# Redesigning an antibody Fv against a Rhizobium response regulator receiver protein

The antibody covered a largely helical surface of a response regulator receiver protein from Rhizobium. Valine, leucine, isoleucine and methionine made up much of this patch, with charged residues and short stretches of loop alongside them. The structures and binding effects described here all came from computation, and none was measured.

Target sequence: MARILVVEDEPLIRFALADELADEGHVVIECCNVLEAVAALGMNDCIDAVVTDVDMPGGLSGVDLARMLAIVRPSVPVWMTSGRDVDVSEFGETVVFMPKPYDLAALRNGISTRLRANEKLKARTLALVRSRSTSF

Starting design: VH: EVQLVQSGAEVKKPGSSVKVSCKASGGTFIVYTISWVRQAPGQGLEWMGGIIPFFKYGNYAQKFQGRVTITADESTSTAYMELSSLRSEDTAVYYCARRYIFGAMFDSWGQGTLVTVSS VL: NFMLTQPHSVSESPGKTVTISCTRSSGSIGDSYIYWYQQRPGSAPTTVIYRNDKRPSGVPDRFSGSIDSSSNSASLTISGLKTEDEADYYCQSLESSNVNTVFGGGTKLTVL

Modelled complex:
Amino acid sequence: MARILVVEDEPLIRFALADELADEGHVVIECCNVLEAVAALGMNDCIDAVVTDVDMPGGLSGVDLARMLAIVRPSVPVWMTSGRDVDVSEFGETVVFMPKPYDLAALRNGISTRLRANEKLKARTLALVRSRSTSF
Amino acid sequence: EVQLVQSGAEVKKPGSSVKVSCKASGGTFIVYTISWVRQAPGQGLEWMGGIIPFFKYGNYAQKFQGRVTITADESTSTAYMELSSLRSEDTAVYYCARRYIFGAMFDSWGQGTLVTVSS
Amino acid sequence: NFMLTQPHSVSESPGKTVTISCTRSSGSIGDSYIYWYQQRPGSAPTTVIYRNDKRPSGVPDRFSGSIDSSSNSASLTISGLKTEDEADYYCQSLESSNVNTVFGGGTKLTVL
């Protein structure tokens, strides 16, 4: 179970994605634009993943959100969706680009796979720290 | 601890404009929102507007829309507030205040800048 | 968009307890966090309560905050009043926009 922020201005797309993720047992926080997402990040201590559309009304894009997240929450993976080509190379592996139309099940599965990988990496890091603290 | 240092007091004539600066020392604007809040003599705090320097995004209270311009220079960690078409009612102490982009608490306040508008 | 309404003034004796209310005009008080500031004459405001009920480091535990959904209000409570608590107190919240801020009208606390 994870807490996932979904940032999408089109209600039917947002609801369908939120329902798909909630059916997996995730807690979904829905936002219509970048400023709502920033407020939600302030009210939610643990966001495990972000799915954001690129082009949204309100003057800020999903690229703007991803750039801020890269500084403030660099360990949080981001899925960026768009109907146009977007260069995401500046983000390395933290951002996954999903061109529209995308398969909801594929996006859900990609998120679950990345979150499982992050859990394994956290566990391995803790084991390394513990092994360095033990004299043998 | 961040200190917000504002420019000095100003005396202005009606119809002119004023530009107040706010410099962050010991910190950065990169993940913060900078707001401008004024306080007329004997009155409460009045939010004028704010800017998110990282996003180059700002908004203003409706009362000040068209008269206020808020800008920031990230390279110098300095924010600016310019208020035009000054009236005697604009006599106030002007504060800058900083808050984390994912929060609402103003965790640092400038010392205040007195702007006096008199003929 | 909404307003935050505070009593204009309150007074109480040293050692007693005072409560300052902050009532939200539209929407729910629970929609956004409430913050409380103390302002002494000639000084910039300082935070005494953040995120409804939390104290910054250095703020005495006699300061507390609460939310009441039934009255659509927040409260700042100061117990064991001291003369140094005499100040103006403001509540504050964000609108749905991240940059737009709403302050209450302020409450003058007199300690008699």

Binder residues are labelled VH or VL, and each chain is numbered sequentially, without an antibody numbering scheme. At the start, VH Phe54, Phe55 and Tyr57 in CDR-H2 lay across target residues including Leu35, Leu60 and Met68. VH Tyr100, Ile101 and Phe102 in CDR-H3 covered the area around target Val38, Met68 and Val72, while VL reached target Met43 and Asp45. Each variant was made from, and compared with, the best design up to that point, called the working design.

1. Replacing VH phenylalanine 54 with threonine and VH phenylalanine 102 with histidine made predicted binding much weaker. Phe54 had rested on target Arg67, Met68 and Ile71, and Phe102 among target Val38, Leu41, Met68, Leu69, Val72 and Arg73. The variant could not be placed reliably on the target. Smaller, more polar side chains probably sacrificed hydrophobic burial, but neither replacement could be blamed alone.

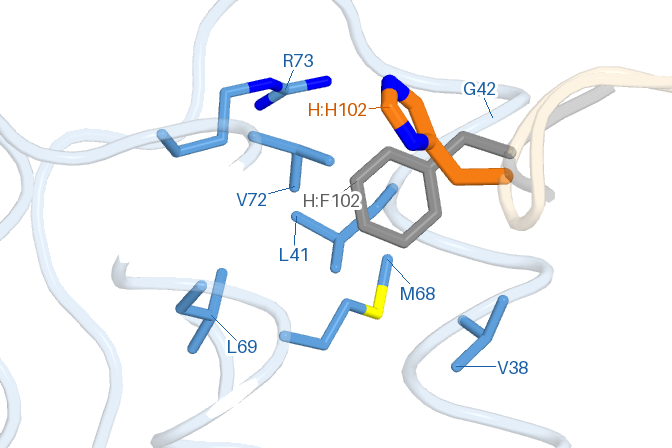
VH phenylalanine 102 to histidine is shown near target Val38, Leu41, Met68 and Val72, with the old side chain gray, the new one orange and target residues blue. The close-ups each come from a single predicted structure, whose polar contacts are dashed; only those that persist from model to model count as bonds in the text.

2. VH phenylalanine 102 to tyrosine, together with VL arginine 51 to tyrosine, left predicted binding about the same. Tyr102 gave up target Met68 and Leu69 but met Gly42 and hydrogen-bonded to Arg73. In CDR-L2, Arg51 had formed a salt bridge with target Asp45 and a hydrogen bond to the Gly42 backbone, whereas Tyr51 only grazed Gly42. Gains and losses may have cancelled, and the starting design was retained.

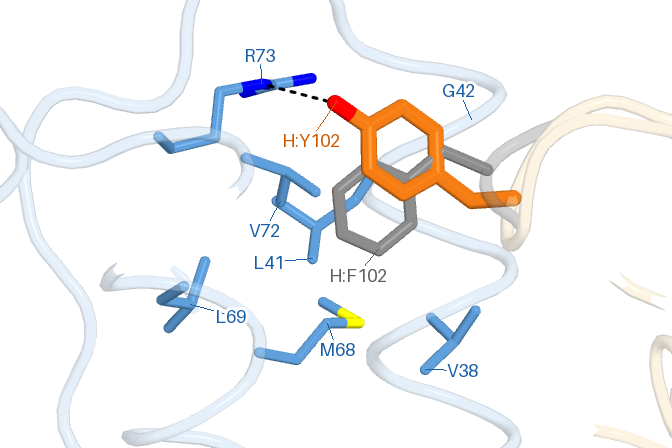
VH phenylalanine 102 to tyrosine is shown among target Val38, Leu41, Gly42, Val72 and Arg73.

3. Changing VL asparagine 98 to leucine had no appreciable effect on predicted binding. In CDR-L3, the asparagine had rested against target Val38. Leucine kept that contact and added Ala39, while VH Ile101 also reached target Val38. A nonpolar side chain suited these neighbors chemically, but the added contact brought no advantage and the replacement was set aside.

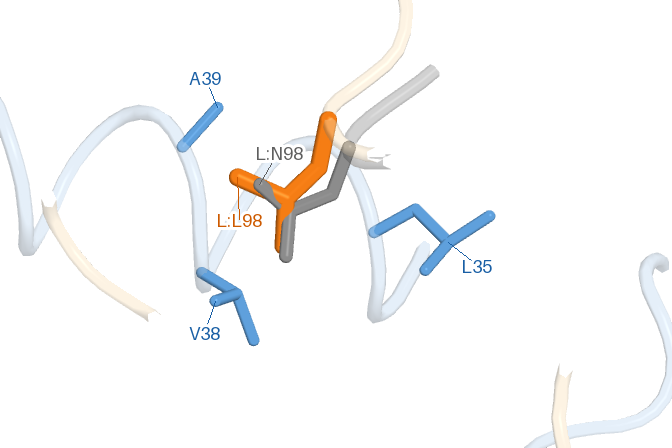
VL asparagine 98 to leucine appears beside target Leu35, Val38 and Ala39.

4. With VL asparagine 98 changed to tyrosine, the complex was predicted to be about as stable as before. The ring extended beyond target Val38 to Leu35 and Ala39. As with leucine, covering more surface from this position did not help, so the working design kept its asparagine.

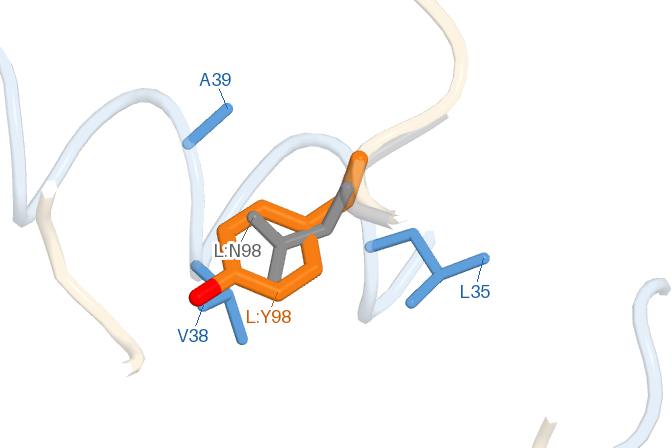
VL asparagine 98 to tyrosine is drawn with target Leu35, Val38 and Ala39.

5. VH phenylalanine 55 to leucine and VL serine 97 to isoleucine were together predicted to destabilize the complex severely. Phe55 had spanned target Val34, Val38, Leu60, Asp64 and Met68, whereas Ser97 had merely brushed target Leu35. No dependable binding arrangement emerged. Loss of the broad aromatic contact seemed the likelier cause, although the pairing left this unproven.

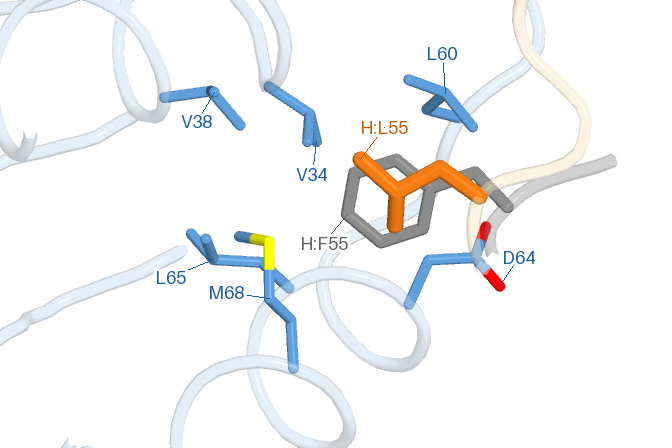
VH phenylalanine 55 to leucine is shown with target Val34, Val38, Leu60, Asp64 and Met68.

6. The combination of VH tyrosine 100 to leucine and VL tyrosine 33 to serine gave weaker predicted binding. Tyr100 had leaned on target Val72, but leucine found no lasting contact. In CDR-L1, Tyr33 had covered target Met43, which serine scarcely reached. Both shorter side chains apparently left nonpolar surface uncovered, and a new contact between VH Val31 and target Ile71 did not compensate.

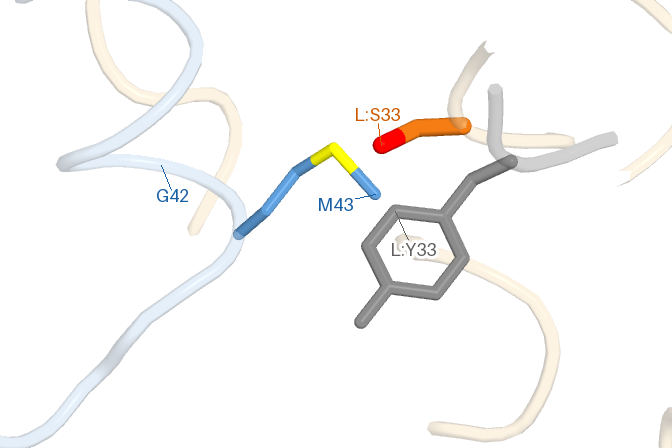
VL tyrosine 33 to serine appears next to target Gly42 and Met43.

7. VH valine 31 to leucine was predicted to stabilize the complex, and this variant became the working design. Both side chains lay against target Val72 from CDR-H1. Elsewhere, VL Val99 gained contact with target Ala39, and VH Tyr100 lost its packing against target Val72. The longer leucine may have fitted the hydrophobic helix surface more comfortably, though the contacts did not establish why.

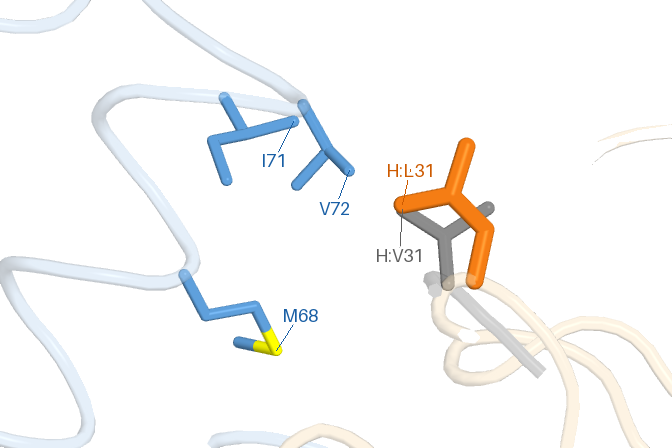
VH valine 31 to leucine is shown near target Met68, Ile71 and Val72.

8. When VL glycine 30 was changed to threonine, predicted binding weakened. The glycine had only skimmed target Met43, threonine made no consistent contact, and VL Val99 lost its contact with target Ala39. Glycine permits backbone angles that a beta-branched residue resists, so the cost may have arisen in the shape of CDR-L1.

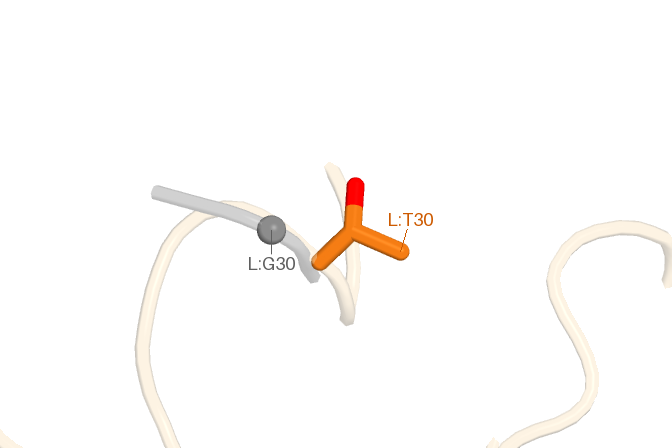
VL glycine 30 to threonine is shown with no target residue close enough to be drawn.

9. Replacement of VL asparagine 98 with methionine was predicted to destabilize the complex. In the current working design, the asparagine only grazed target Leu35. Methionine settled against target Val38 and Ala39, but VL Arg51 lost its salt bridge to target Asp45, and VL Val99 lost target Ala39. The local gain seemed to come at the expense of other VL interactions.

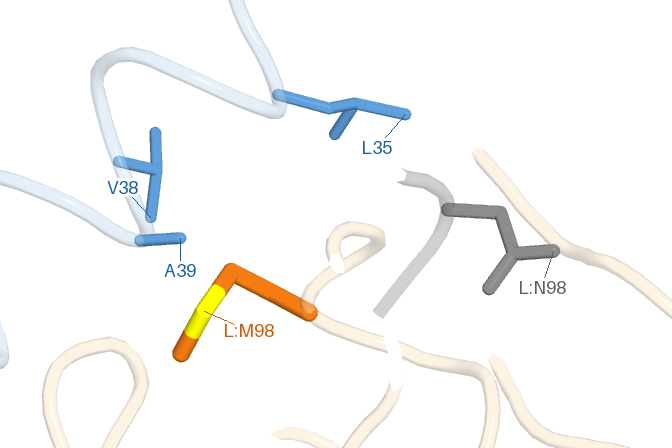
VL asparagine 98 to methionine is drawn with target Leu35, Val38 and Ala39, the old binder superimposed on the new pose.

10. A variant carrying VH isoleucine 101 to leucine and VL tyrosine 33 to asparagine had weaker predicted binding. Leu101 preserved the contact with target Met68 and added Val38, but Asn33 failed to hold target Met43. As in variant 6, removing Tyr33 accompanied a decline. This suggested that its ring mattered, although neither variant isolated it.

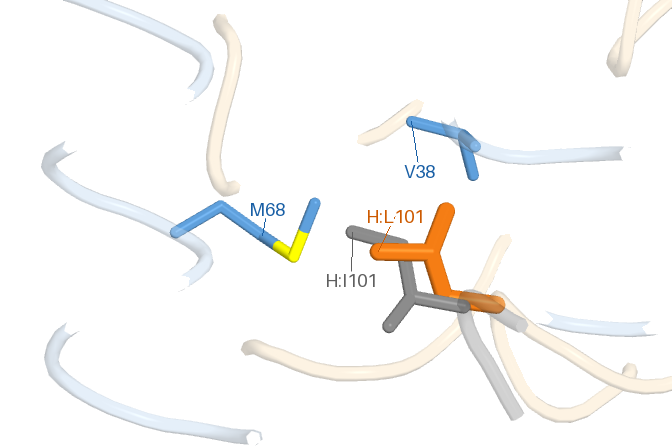
VH isoleucine 101 to leucine appears with target Val38 and Met68.

11. VL aspartate 31 to leucine left the predicted stability of the complex essentially unchanged. Either side chain made only glancing contact with target Met43. Exchanging a charge for a hydrophobic group probably achieved little because there was little to bury it against, and the aspartate stayed.

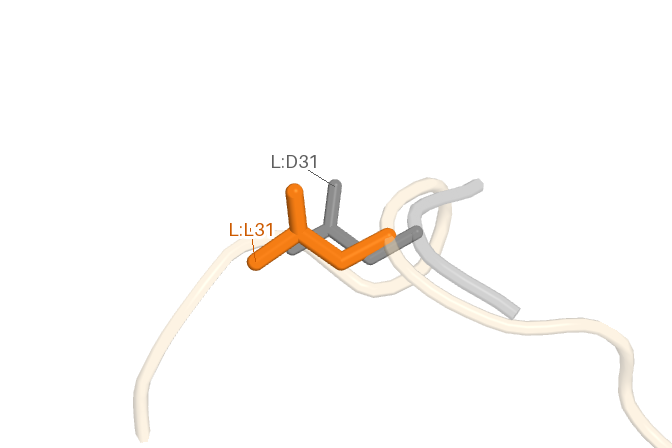
VL aspartate 31 to leucine is shown without target residues, none being near enough to draw.

12. Changing VH phenylalanine 102 to leucine made predicted binding stronger, and the replacement joined VH Leu31 in the working design. Leucine retained target Val38, Leu41 and Val72 while giving up Met68 and Arg73. VH Leu31 now reached target Ile71, although VL Val99 lost target Ala39. A smaller nonpolar side chain may have let VH settle more favorably while still covering the center of the patch.

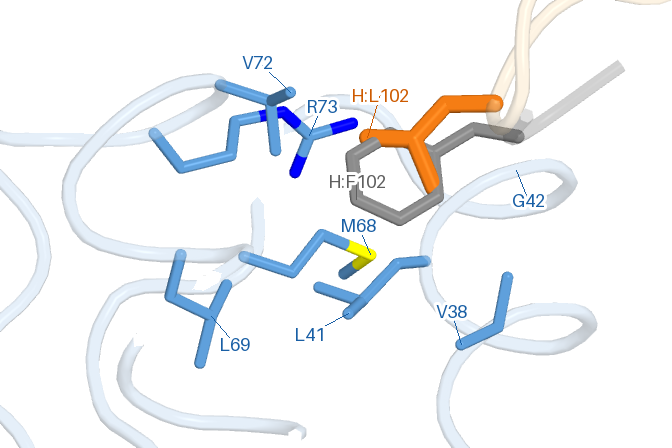
VH phenylalanine 102 to leucine is shown among target Val38, Leu41, Met68, Val72 and Arg73.

13. VH leucine 102 to aspartate was predicted to destabilize the complex. Aspartate kept target Val72 and formed a salt bridge with Arg73 and a backbone-to-backbone hydrogen bond with Gly42, but it lost Val38 and Leu41. Even added packing by VH Tyr100, VL Ser32 and VL Leu94 did not offset the change. Stripping water from a carboxylate in such nonpolar surroundings probably cost more than the new bonds returned.

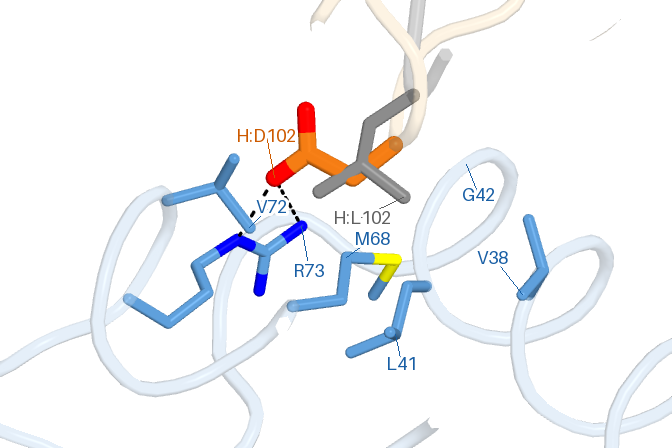
VH leucine 102 to aspartate is drawn with target Val38, Leu41, Gly42, Val72 and Arg73.

14. After VH phenylalanine 54 was changed to tryptophan, predicted binding was far weaker. Both rings contacted target Arg67, Met68 and Ile71, but VH Leu31 lost its contact with target Ile71. The larger indole may have crowded this part of the interface, although so modest a change in contacts did not explain the size of the decline.

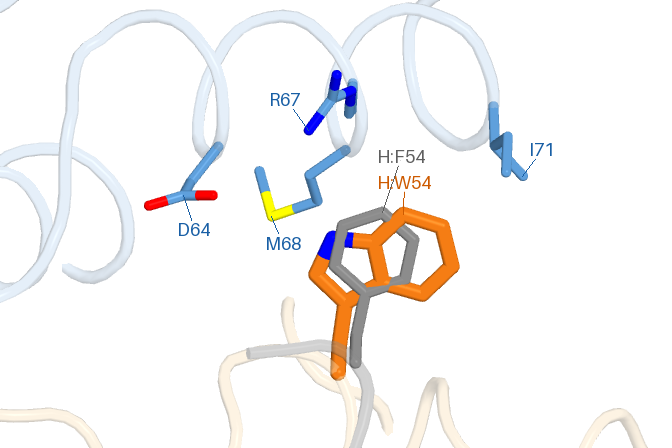
VH phenylalanine 54 to tryptophan appears beside target Asp64, Arg67, Met68 and Ile71.

15. VL serine 96 to proline and VL serine 97 to arginine together strengthened predicted binding, and both entered the working design. The serines had brushed target Ala39 and Leu35, respectively. The new contacts were also light: Pro96 with target Leu35, Glu36 and Ala39, and Arg97 with target Asn33, Leu35 and Glu36. VL Val99 regained target Ala39. Proline may have stiffened CDR-L3, and arginine may have complemented the charge of target Glu36, but their contributions could not be separated.

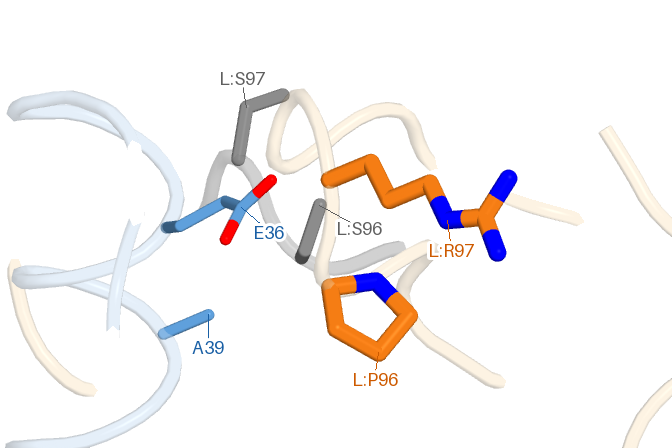
VL serine 96 to proline and serine 97 to arginine are shown with target Glu36 and Ala39, the old binder superimposed on the new pose.

16. Pairing VH tyrosine 100 to valine with VL serine 32 to isoleucine weakened predicted binding. Valine lost the tyrosine's faint contact with target Val72, and isoleucine, like serine, hardly reached target Met43. VH Leu102 gained target Arg73, while VL Val99 shifted from target Ala39 to Val38. These small rearrangements offered no clear explanation, and neither replacement was kept.

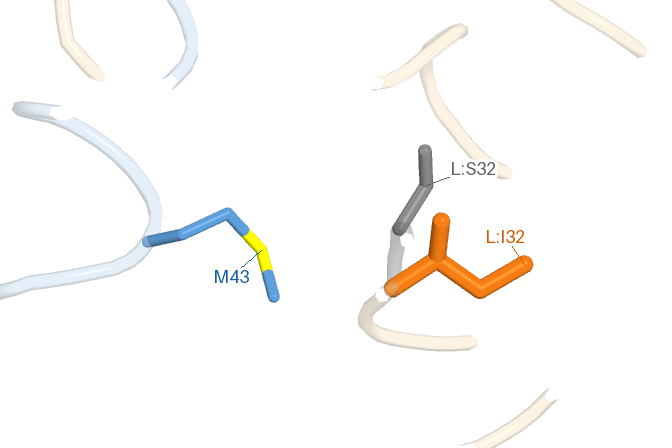
VL serine 32 to isoleucine is shown near target Met43.

Variant 15 was the best design overall, with much stronger predicted binding than the starting design and a confidently modelled interface. It carried VH valine 31 to leucine, VH phenylalanine 102 to leucine, VL serine 96 to proline and VL serine 97 to arginine.

Final design: VH: EVQLVQSGAEVKKPGSSVKVSCKASGGTFILYTISWVRQAPGQGLEWMGGIIPFFKYGNYAQKFQGRVTITADESTSTAYMELSSLRSEDTAVYYCARRYILGAMFDSWGQGTLVTVSS VL: NFMLTQPHSVSESPGKTVTISCTRSSGSIGDSYIYWYQQRPGSAPTTVIYRNDKRPSGVPDRFSGSIDSSSNSASLTISGLKTEDEADYYCQSLEPRNVNTVFGGGTKLTVL

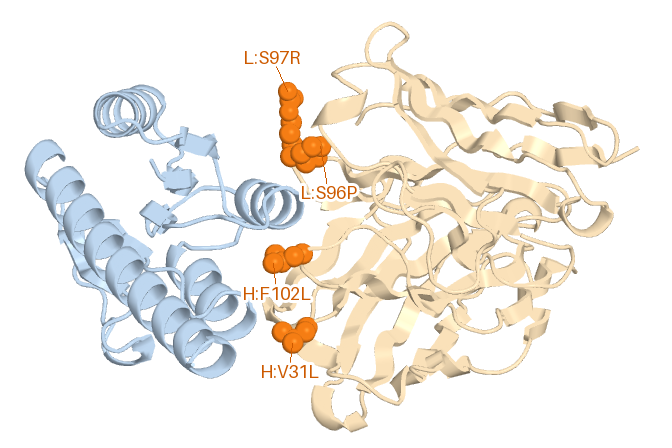
The whole final complex is shown with the target pale blue, the binder pale orange and the side chains that differ from the start as orange spheres.

Against this target, the predictions favored a hydrophobic binding surface with side chains of well-matched size. In the final complex, VH Phe54, Phe55 and Tyr57 laid aromatic rings across the target from Leu35 and Leu60 to Met68 and Ile71. Aliphatic residues completed the core, with VH Leu31 on target Ile71, VH Ile101 on target Met68, and VH Leu102 among target Val38, Leu41, Met68 and Val72. Around them, VL Tyr33 covered target Met43, VL Arg51 paired with target Asp45, and VL Val99 lay on target Leu35 and Ala39. Proline and arginine were favored as a pair at VL 96 and 97.

The predictions argued against tryptophan at VH 54, aspartate at VH 102, threonine at VL 30 and methionine at VL 98. On the less certain evidence of paired replacements, they also favored keeping the rings at VH 54, VH 55, VH 100 and VL 33 over smaller side chains. Extra hydrophobic bulk at VL 31 or VL 98 brought no predicted gain. The favored pattern was phenylalanine at VH 54 and 55 and leucine at VH 31 and 102, with charged side chains kept to the rim of the patch.